# Questions and answers on a minibinder for an S-protein homolog

The target is an S-protein homolog from lamiids, and the sequence shown may be one domain of it.

Target sequence: MTTTTTTTATVVVSVLSLLFHISAGETYVYDNGLKATLFPNIEITLANDYHRPIYFMCKNTDKDKKLHPLGVGETYRFNFTQVAFPMRWCFLYINSHTHGFLWVYNMRSRCTKCFWSITNFPNLYRTDRVRWERQKLFLPLGFDITQFLVRESSLWP

Starting binder, a minibinder of 63 residues: NEDDFEYDVFMALDRLKDLYEAGELTEEDVDEAEEMLDDSGEIDPDRREMYREYLEKLKALFE

A model of the two together, with the target as the first chain:
């Protein structure tokens, strides 16, 4: 039985927790090219740095299937284990001009604690370049975003 | 347009991920997605290459 011990977020997790989530008792596997015990835990943080509430959903999280609000200055964080399929996506609704799908983690990601700052566009912090980089949202023509709605509403400003 | 083409690839990859997690992914599924990527319209070349890298790792599961 593998017991995953959930460490309660420390008082410093909001700012300095990037390096402090450590699994105890890990065991190395020999070097035949299989590193089954070394699949890292990936943490994604979305921070609303925009001046209004935004809305989001992230596949395979507790904020899946429908849009959820993220208030000004609020953050959402989730984890997953990097395995053969490290691709993760969210749908973001920032405003009527800026909304769509986003790979919040993909094959080119180099972070284990990945920070997204959402302004009028999503921005990924590139630790390897020590800077924020704007990322593109994509949305096909005719995509029906109403399937993500919790209820009526004006469908956002 | 680029978003329509990229969305089609996006959905194909998301389907492969779901199949893998369900233990139902086959080599044919990966081959179909690779064909879709090859046949897709204009996509940012760097992102197309990223998607190809992803599919190549999946194909390696069947060797």
């Amino acid at each position: 039985m593998t017991t995953t011990t959930t460490t309660t977020a420390t008082v410093v997790v909001s700012v300095l927790s990037l390096l402090f989530h450590i699994s105890a008792g890990e065991t190395y596997v020999y070097d035949n090219g299989l590193k089954a015990t070394l699949f890292p835990n990936i943490e994604i943080t979305l921070a609303n740095d925009y001046h209004r509430p935004i809305y989001f959903m992230c596949k395979n999280t507790d904020k899946d299937k429908k849009l959820h609000p993220l208030g000004v200055g609020e953050t959402y964080r989730f984890n997953f284990t990097q395995v053969a399929f490290p691709m993760r996506w969210c749908f973001l609704y920032i405003n009527s001009h800026t909304h769509g799908f986003l790979w919040v983690y993909n094959m080119r990601s180099r972070c284990t604690k990945c920070f997204w700052s959402i302004t009028n566009f999503p921005n990924l912090y590139r630790t390897d370049r020590v800077r924020w980089e704007r990322q593109k949202l994509f949305l096909p023509l005719g995509f029906d975003i109403t399937q993500f709605l919790v209820r009526e509403s004006s469908l956002w400003p | 347009n680029e978003d329509d083409f990229e969305y089609d690839v996006f959905m194909a990859l998301d389907r492969l991920k779901d199949l893998y997690e369900a233990g139902e992914l086959t080599e044919e599924d990966v081959d179909e997605a690779e064909e879709m990527l090859d046949d897709s319209g204009e996509i940012d070349p760097d992102r197309r290459e990223m998607y190809r890298e992803y599919l190549e790792k999946l194909k390696a599961l069947f060797e």

Nothing described here has been tested at the bench: the structures and the outcomes alike are computed predictions.

## Helix 1 and the target's aromatic cluster

What do aspartate 18 to glycine, in helix 1, and arginine 47 to lysine, in helix 3, do to binding?

Result: The pair is predicted to weaken it, so the baseline stays as it was. In the baseline, Asp18 forms a salt bridge with the target's Lys59, while Arg47 only grazes Trp103 and Phe138. Neither new residue keeps a steady contact. The binder's Asp14 also loses its salt bridge with Lys59, and Asp46 loses its own with Arg108, though Leu13 now reaches Met87 and Trp103. The likely cost is the loss of negative charge facing a basic target residue, but the two mutations were made together and cannot be separated here.

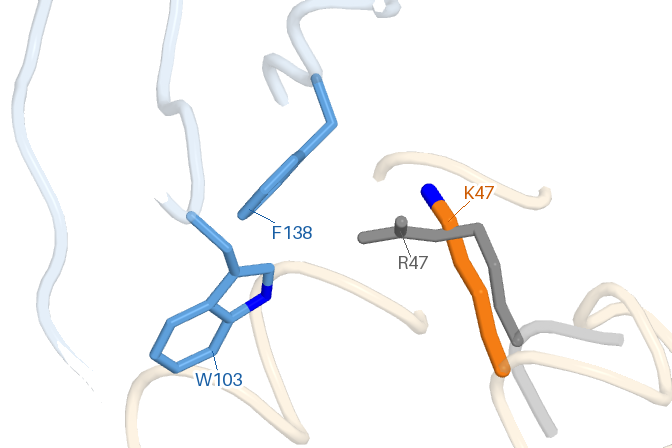
Close-up of arginine 47 to lysine, with the old side chain in gray, the new one in orange and the target's Trp103 and Phe138 in blue. Here and below, any dashes link polar atoms that lie close in one sampled model; the text counts only contacts that most of the models share.

In what direction, if any, would phenylalanine 10 to tyrosine, in helix 1, and tyrosine 51 to phenylalanine, in helix 3, move binding?

Result: Downward, and by a large predicted margin; the baseline is kept. Phe10 sits against four aromatic target residues: Trp89, Phe101, Trp103 and Phe138. Tyr51 packs against Trp103 and hydrogen-bonds to it. The model cannot place this variant reliably, so its new contacts cannot be read. A plausible reason is misplaced polarity: residue 10 gains a hydroxyl among aromatic rings, while residue 51 loses the one that could hydrogen-bond.

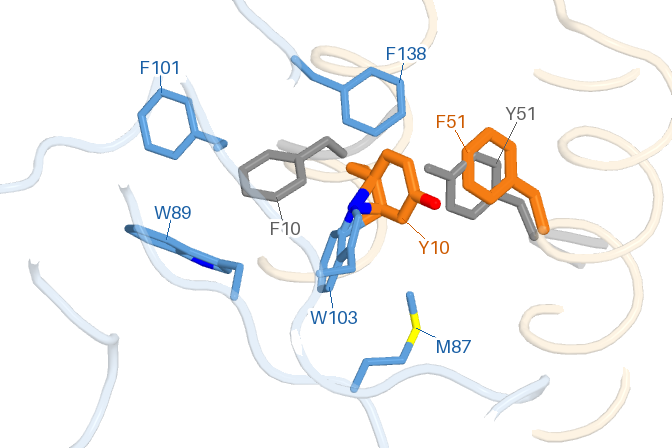
Close-up of phenylalanine 10 to tyrosine and tyrosine 51 to phenylalanine, with the target's Met87, Trp89, Phe101, Trp103 and Phe138.

Do phenylalanine 10 to tyrosine and leucine 13 to tyrosine, both in helix 1, sacrifice binding strength?

Result: Yes, a large share of it is predicted to go, and the baseline stands. Phe10 again gives up its place among Trp89, Phe101, Trp103 and Phe138, while Leu13 had only a light touch on Trp103. No dependable arrangement emerges for either tyrosine. Both mutations add bulk and a polar hydroxyl to a largely aromatic surface, which may be the trouble. Tyrosine at position 10 has now appeared in two large predicted losses, each time with a partner, so suspicion falls on it without proof.

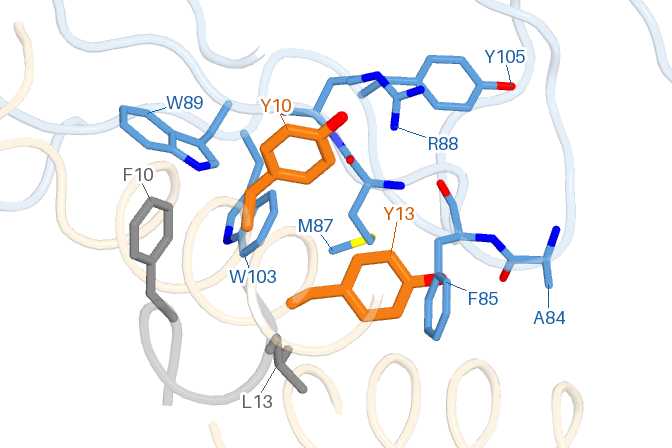
Close-up of phenylalanine 10 to tyrosine and leucine 13 to tyrosine, the variant laid onto the earlier design's pose, with target residues including Met87, Trp89 and Trp103.

Had the binder carried phenylalanine 10 to lysine, in helix 1, and tyrosine 54 to tryptophan, in helix 3, would it have held the target more firmly?

Result: No, much less firmly, by prediction, and the baseline does not change. Phe10 fills the space between the target's aromatic rings, and Tyr54 packs on Phe85, Met87 and Met107. The variant's own contacts are too uncertain to describe. Lysine puts a positive charge where the baseline has an aromatic ring, a probable mismatch with such greasy surroundings. How much the larger ring at position 54 contributes is unknown.

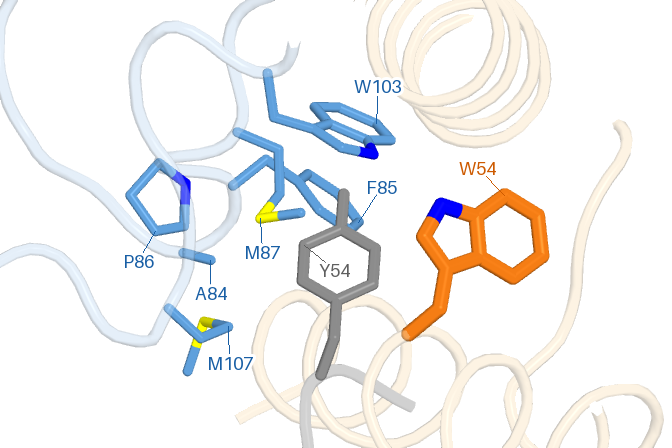
Close-up of tyrosine 54 to tryptophan, the variant laid onto the earlier design's pose, with target residues including Phe85, Met87 and Met107.

How should glutamate 2 to glutamine, in helix 1, and arginine 47 to asparagine, in helix 3, be labeled with respect to binding: gain, loss or neutral?

Result: Neutral, by prediction, and the baseline is retained. Glu2 forms a salt bridge with the target's Lys136, and Arg47 lies lightly against Trp103 and Phe138; both contacts disappear. Asp3 also lets go of Lys136. On Arg108, Glu49 takes up a salt bridge as Asp46 gives one up. The acidic binder residues seem partly interchangeable around these basic target residues, which may be why so much reshuffling costs so little.

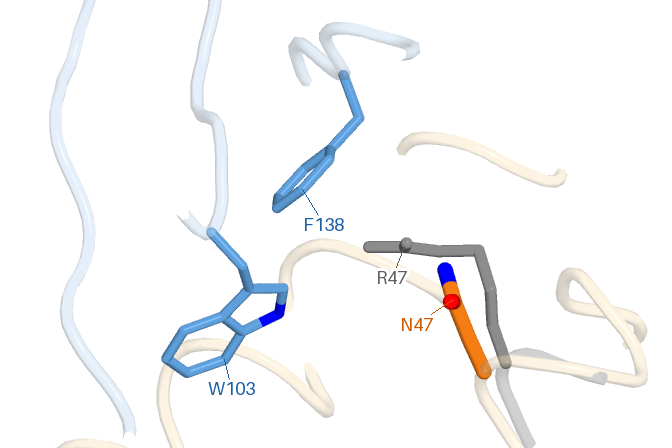
Close-up of arginine 47 to asparagine, with the target's Trp103 and Phe138.

Is binding lost with phenylalanine 10 to alanine, in helix 1, and lysine 57 to valine, in helix 3?

Result: Yes, predicted binding declines, and the baseline remains. Phe10 had packed on Trp89, Phe101, Trp103 and Phe138, and Lys57 on Met107. The model settles on no trustworthy placement for the replacements. Alanine is far smaller than phenylalanine and has no ring, so it probably leaves the aromatic cluster underfilled. Any share due to valine 57 remains hidden.

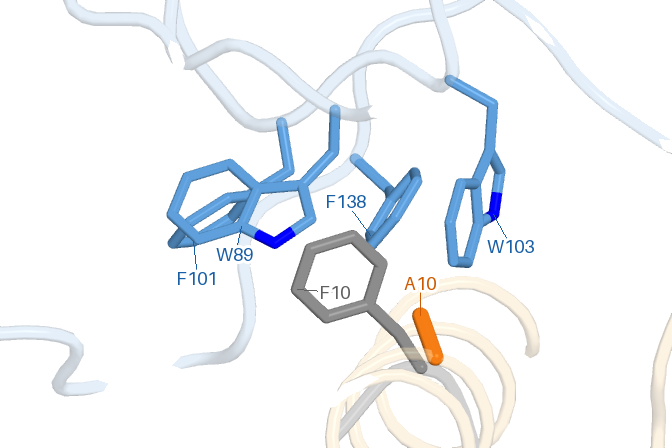
Close-up of phenylalanine 10 to alanine, the variant laid onto the earlier design's pose, with the target's Trp89, Phe101, Trp103 and Phe138.

What do aspartate 3 to tryptophan and phenylalanine 10 to leucine, both in helix 1, do to binding?

Result: They weaken it, the model predicts, so the baseline carries on. Asp3 does several jobs: a salt bridge with Lys136, packing on Phe138 and Leu139, and a side-chain hydrogen bond to the backbone of Leu139. Phe10 holds its usual aromatic cluster. The variant's contacts cannot be read with confidence. Tryptophan has no negative charge to offer Lys136, and leucine is greasy but not aromatic; either could contribute to the loss.

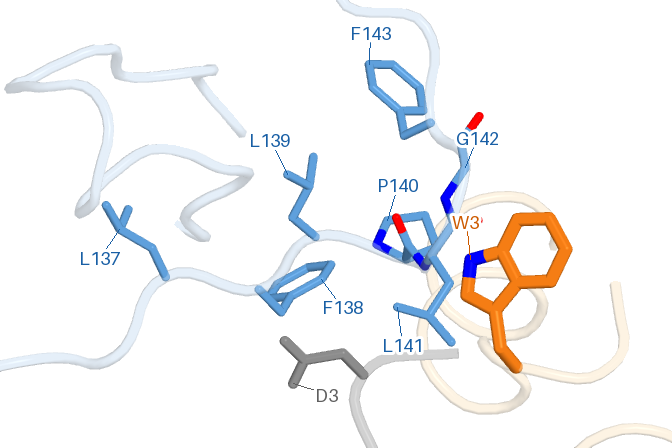
Close-up of aspartate 3 to tryptophan, the variant laid onto the earlier design's pose, with target residues including Phe138, Leu139 and Pro140.

In what direction, if any, would phenylalanine 10 to tryptophan, in helix 1, and tyrosine 54 to valine, in helix 3, move binding?

Result: Downward, by prediction, leaving the baseline in place. Phe10 starts out against Trp89, Phe101, Trp103 and Phe138, and Tyr54 against Phe85, Met87 and Met107. Again the modelled placement is too unsure to interpret. Tryptophan stays aromatic but is larger, while valine is smaller and has no ring, so a poor match in size is a reasonable guess at either site.

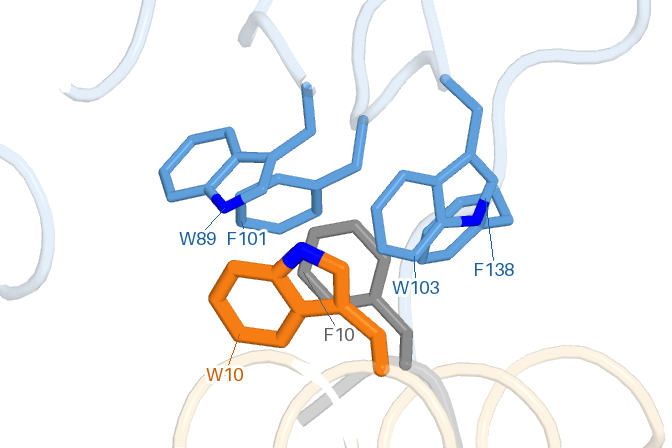
Close-up of phenylalanine 10 to tryptophan, with the target's Trp89, Phe101, Trp103 and Phe138.

## The loop at residue 25 and the face of helix 3

Do leucine 25 to phenylalanine, in a loop, and glutamate 49 to aspartate, in helix 3, sacrifice binding strength?

Result: No, predicted strength is preserved, and the baseline is unchanged. Leu25 has no steady partner on the target, whereas Phe25 packs on Phe85. Residue 49 skims Arg108 both before and after, which fits a swap that keeps the negative charge. The extra aromatic contact brings no predicted benefit, and the contacts do not show why.

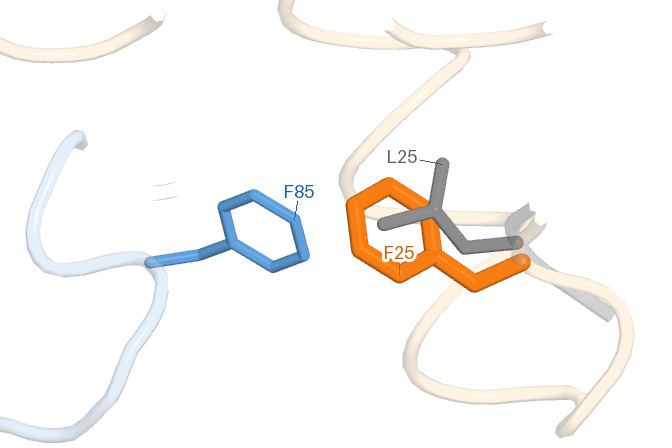
Close-up of leucine 25 to phenylalanine, with the target's Phe85.

Had the binder carried glutamate 6 to phenylalanine, in helix 1, and glutamate 49 to glutamine, in helix 3, would it have held the target more firmly?

Result: No, far less firmly, according to the prediction, and the baseline holds. Glu6 packs on the target's Phe138, and Glu49 lies at the fringe of Arg108. The model gives no reliable position for the new side chains. Glutamine lacks the negative charge that suits Arg108, yet the original contact was slight. The old contacts therefore do not explain so large a drop, especially as phenylalanine might seem a natural neighbor for Phe138.

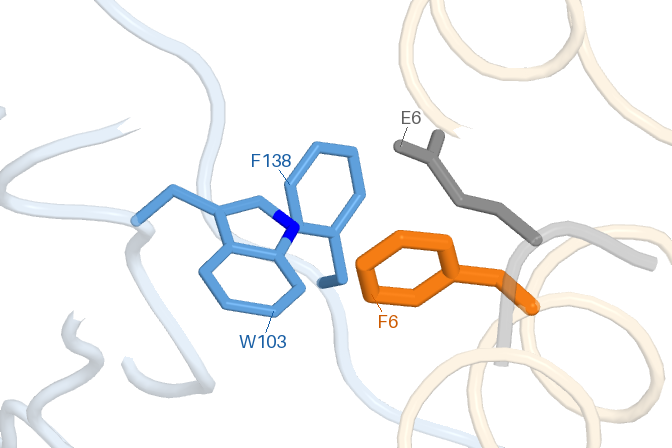
Close-up of glutamate 6 to phenylalanine, with the target's Trp103 and Phe138.

## Around Phe85, Arg88 and Met107

How should lysine 17 to histidine, in helix 1, and methionine 50 to leucine, in helix 3, be labeled with respect to binding: gain, loss or neutral?

Result: Gain, by prediction, and this variant becomes the new baseline. Lys17 packs on Phe85 and Arg88 but brings its positive charge close to that arginine. His17 keeps both contacts, and because histidine is mostly uncharged at neutral pH, reduced repulsion is a likely benefit. Leu50 keeps Asn106 and Arg108 but not Met107. Asp46 trades its salt bridge with Arg108 for a hydrogen bond from its own backbone. The credit cannot be divided between the two mutations.

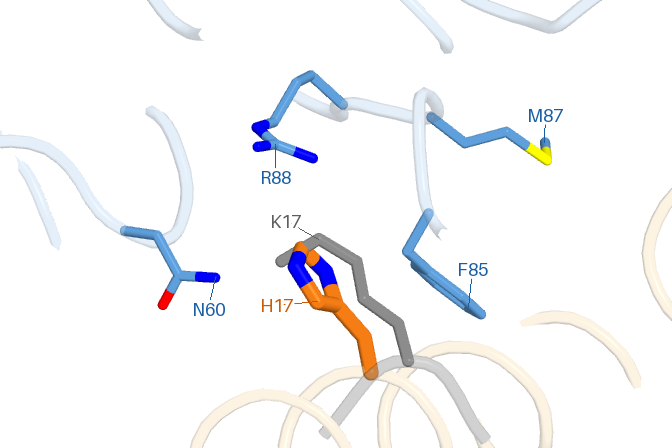
Close-up of lysine 17 to histidine, with the target's Asn60, Phe85, Met87 and Arg88.

Is binding lost with glutamate 6 to aspartate, in helix 1, and glutamate 49 to proline, in helix 3?

Result: Yes, predicted binding falls sharply, and the histidine 17, leucine 50 baseline is kept. Asp6, one carbon shorter than glutamate, now only brushes Phe138, and Pro49 does no more at Arg108 than Glu49 did. Asp44 and Asp46 gain salt bridges with Lys136, and Arg47 packs on Phe138, but Asp46 loses its backbone hydrogen bond to Arg108. Proline commonly disrupts helices, so damage to helix 3 is a fair suspicion.

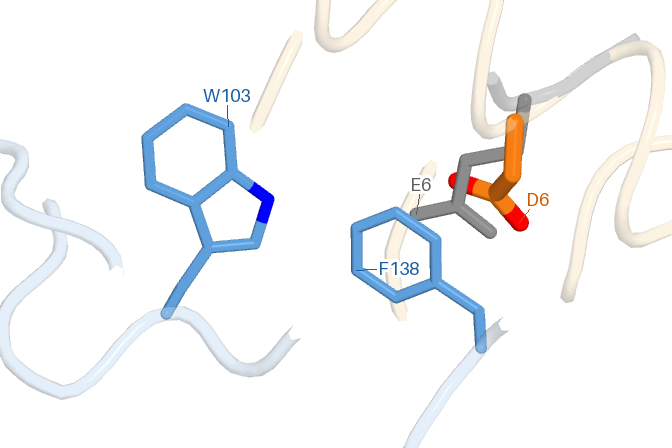
Close-up of glutamate 6 to aspartate, with the target's Trp103 and Phe138.

What do phenylalanine 10 to tryptophan and histidine 17 to glutamate, both in helix 1, do to binding?

Result: They are expected to weaken it, and the baseline stays. This time the pose is readable. Trp10 still packs on Trp89, Phe101, Trp103 and Phe138, while Glu17 stays on Phe85 and forms a salt bridge with Arg88. On paper little is lost and a charge pair is gained, so the contacts do not account for the decline. A list of retained neighbors says little about how well a bulkier ring fits.

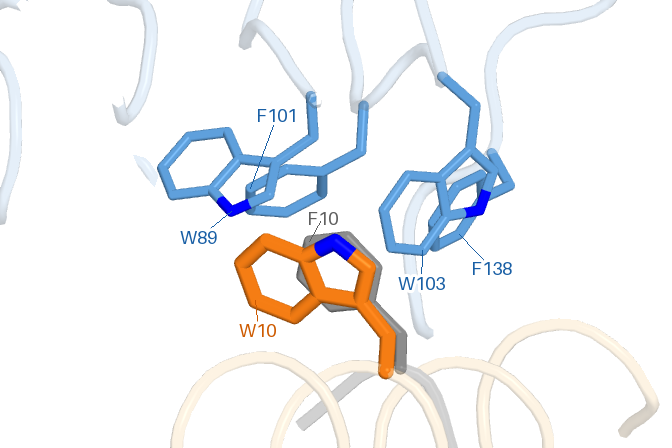
Close-up of phenylalanine 10 to tryptophan, with the target's Trp89, Phe101, Trp103 and Phe138.

In what direction, if any, would tyrosine 54 to phenylalanine and lysine 57 to tyrosine, both in helix 3, move binding?

Result: Upward, by prediction, and the variant is carried forward as the baseline. Tyr54 packs on Pro86, Met87 and Met107; Phe54 keeps all three and adds Phe85. Lys57 rests on Ala84 and Met107, whereas Tyr57 packs on Pro86 and Met107 and its side chain hydrogen-bonds to the backbone of Val83. More aromatic surface against greasy target residues probably helps, though the pair shares the credit.

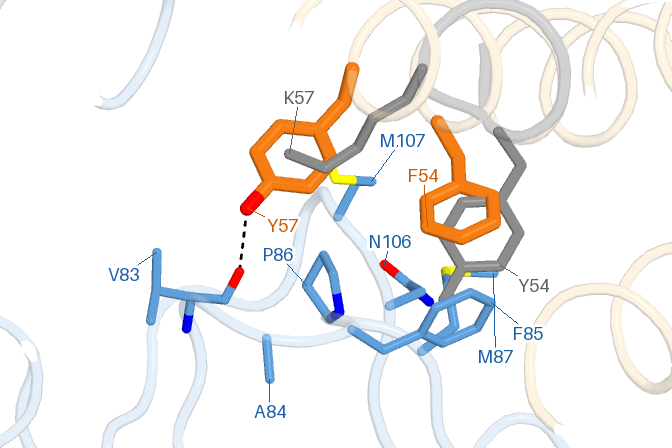
Close-up of tyrosine 54 to phenylalanine and lysine 57 to tyrosine, with target residues including Val83, Phe85, Pro86 and Met107.

## Along helix 1 and across to Arg108

Do tyrosine 7 to valine, in helix 1, and arginine 47 to tyrosine, in helix 3, sacrifice binding strength?

Result: Yes, some strength is predicted to be sacrificed, and the baseline is not replaced. Tyr7 packs on Phe101, Pro140 and Phe143; Val7 has no steady contact at all. Tyr47 does better than arginine, packing on Trp103 and Phe138. Nearby, Asp3 loses Phe138 and its hydrogen bond to the backbone of Leu139, and Asp4 loses Pro140, while Asp8, Phe10 and Leu50 each gain a contact. Valine is probably too small to replace tyrosine's ring.

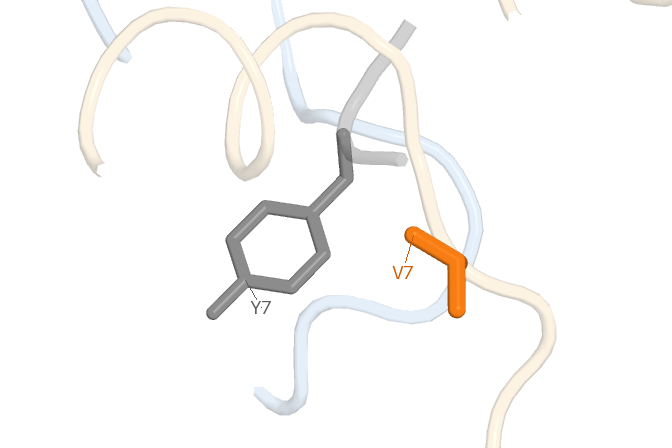
Close-up of tyrosine 7 to valine, the old binder laid onto the new pose, with no target residue close enough to be drawn.

Had the binder carried glutamate 49 to aspartate and leucine 50 to methionine, both in helix 3, would it have held the target more firmly?

Result: Yes, more firmly, by prediction, and this variant becomes the baseline. Asp49 stays at the edge of Arg108, just as Glu49 did. Met50, a return to the starting residue, keeps Asn106, Met107 and Arg108 and adds Met87, while Glu53 now packs on Met107. Methionine's long, flexible, greasy side chain plausibly suits this patch, but aspartate 49 came with it and may share the credit.

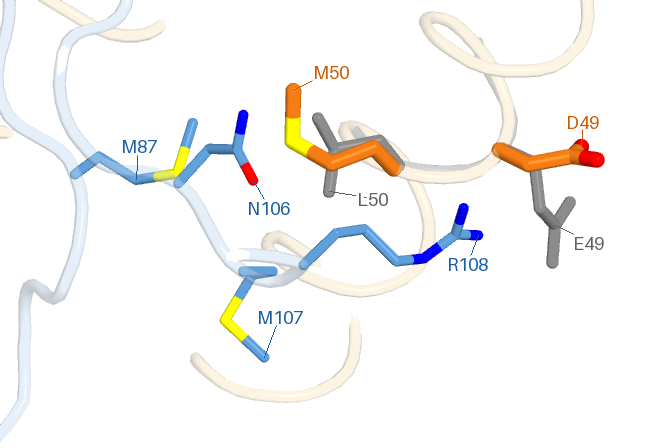
Close-up of leucine 50 to methionine and glutamate 49 to aspartate, with the target's Met87, Asn106, Met107 and Arg108.

How should aspartate 18 to threonine, in helix 1, and arginine 47 to asparagine, in helix 3, be labeled with respect to binding: gain, loss or neutral?

Result: Loss, and a large one by prediction; the baseline remains. Asp18's salt bridge with Lys59 gives way to a hydrogen bond from Thr18, and Asn47 drops Arg47's faint contact with Trp103 and Phe138. Threonine is polar but uncharged, so it cannot pair with lysine's charge. Asparagine 47 was predicted harmless alongside glutamine 2, which points toward position 18 without settling the matter.

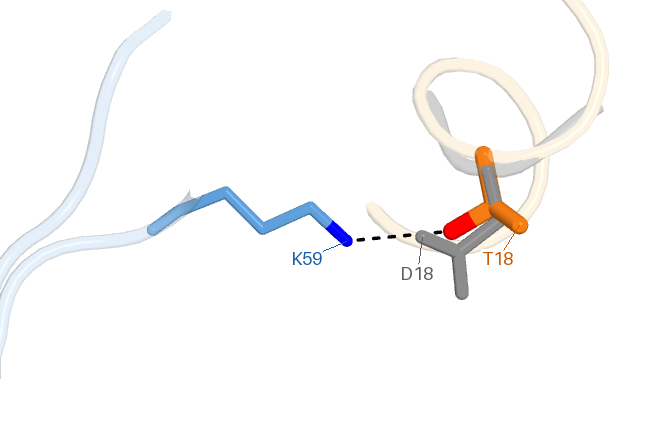
Close-up of aspartate 18 to threonine, with the target's Lys59.

Is binding lost with tyrosine 20 to leucine, in helix 1, and arginine 47 to asparagine, in helix 3?

Result: No, predicted binding is preserved, though not improved, so the baseline is retained. Leu20 packs on Ala84 and Phe85 exactly as Tyr20 does, and Asn47 again gives up only a marginal contact. A greasy side chain of fair size seems to be enough at position 20, with or without an aromatic ring.

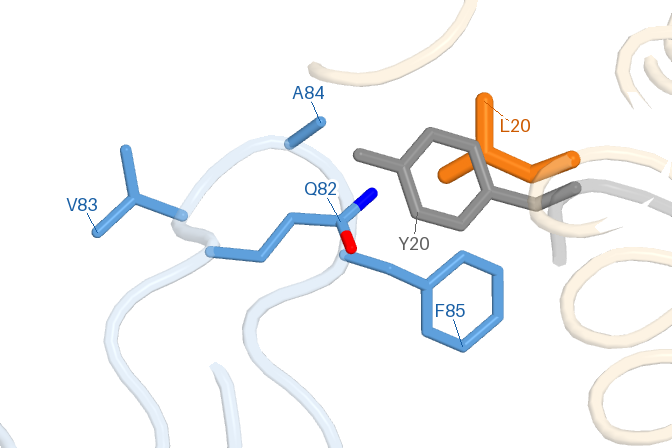
Close-up of tyrosine 20 to leucine, with the target's Gln82, Val83, Ala84 and Phe85.

What do tyrosine 7 to leucine and leucine 16 to valine, both in helix 1, do to binding?

Result: They weaken it greatly, the model predicts, and the baseline is unchanged. Leu7 keeps Pro140 but loses Phe101 and Phe143, while Val16 still packs on Phe85. Met50 also shifts, gaining Trp103 and losing Met107. The missing ring at position 7 is the likelier culprit, since residue 16 keeps its contact, but the mutations were not tried apart.

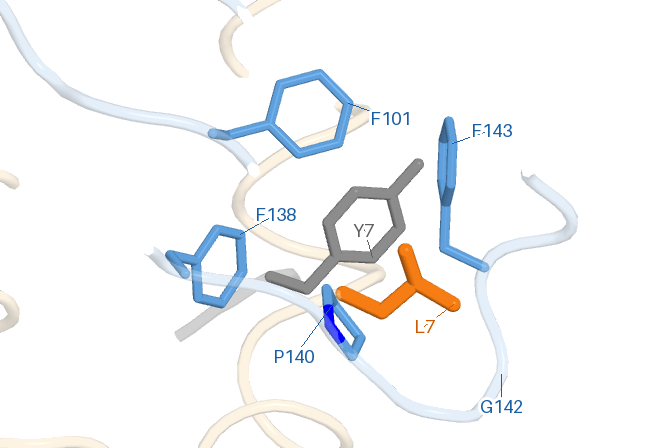
Close-up of tyrosine 7 to leucine, with the target's Phe101, Phe138, Pro140, Gly142 and Phe143.

The best design overall is the baseline with histidine 17, aspartate 49, methionine 50, phenylalanine 54 and tyrosine 57. It is predicted to bind far better than the starting design.

Final binder sequence: NEDDFEYDVFMALDRLHDLYEAGELTEEDVDEAEEMLDDSGEIDPDRRDMYREFLEYLKALFE

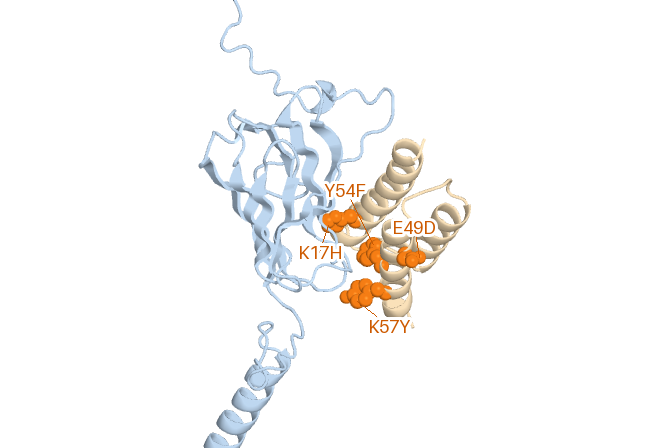
The whole final complex, with the target in pale blue, the binder in pale orange and the side chains that differ from the start as orange spheres.

## What this target wants from a binder

The predictions favor an aromatic anchor at the center. Phenylalanine at position 10 faces Trp89, Phe101, Trp103 and Phe138, and every replacement tried there, whether tyrosine, lysine, alanine, leucine or tryptophan, came with a predicted loss. Each had a partner mutation, so the pattern is strong but not airtight. Tyrosine at position 7 looks similarly valuable beside Phe101, Pro140 and Phe143; valine and leucine both fared worse in pairs.

Around Phe85, Pro86, Met87 and Met107, helix 3 seems to want greasy, mostly aromatic side chains: phenylalanine 54, tyrosine 57 and methionine 50. Leucine 50 also appeared in an improved variant, so methionine's advantage is tentative.

Charge matters at the rim. Aspartate 18 suits Lys59, and both uncharged replacements accompanied losses. Near Arg88, histidine 17 is favored over lysine; glutamate there formed a salt bridge, yet its variant was predicted weaker.

Some positions look forgiving. Leucine works as well as tyrosine at 20, phenylalanine at 25 changes little, and asparagine at 47 twice went with no predicted change. The predictions advise against polar or undersized residues at position 10, and suggest caution with proline at 49 and with changes to glutamate 6, whose two variants both fell sharply.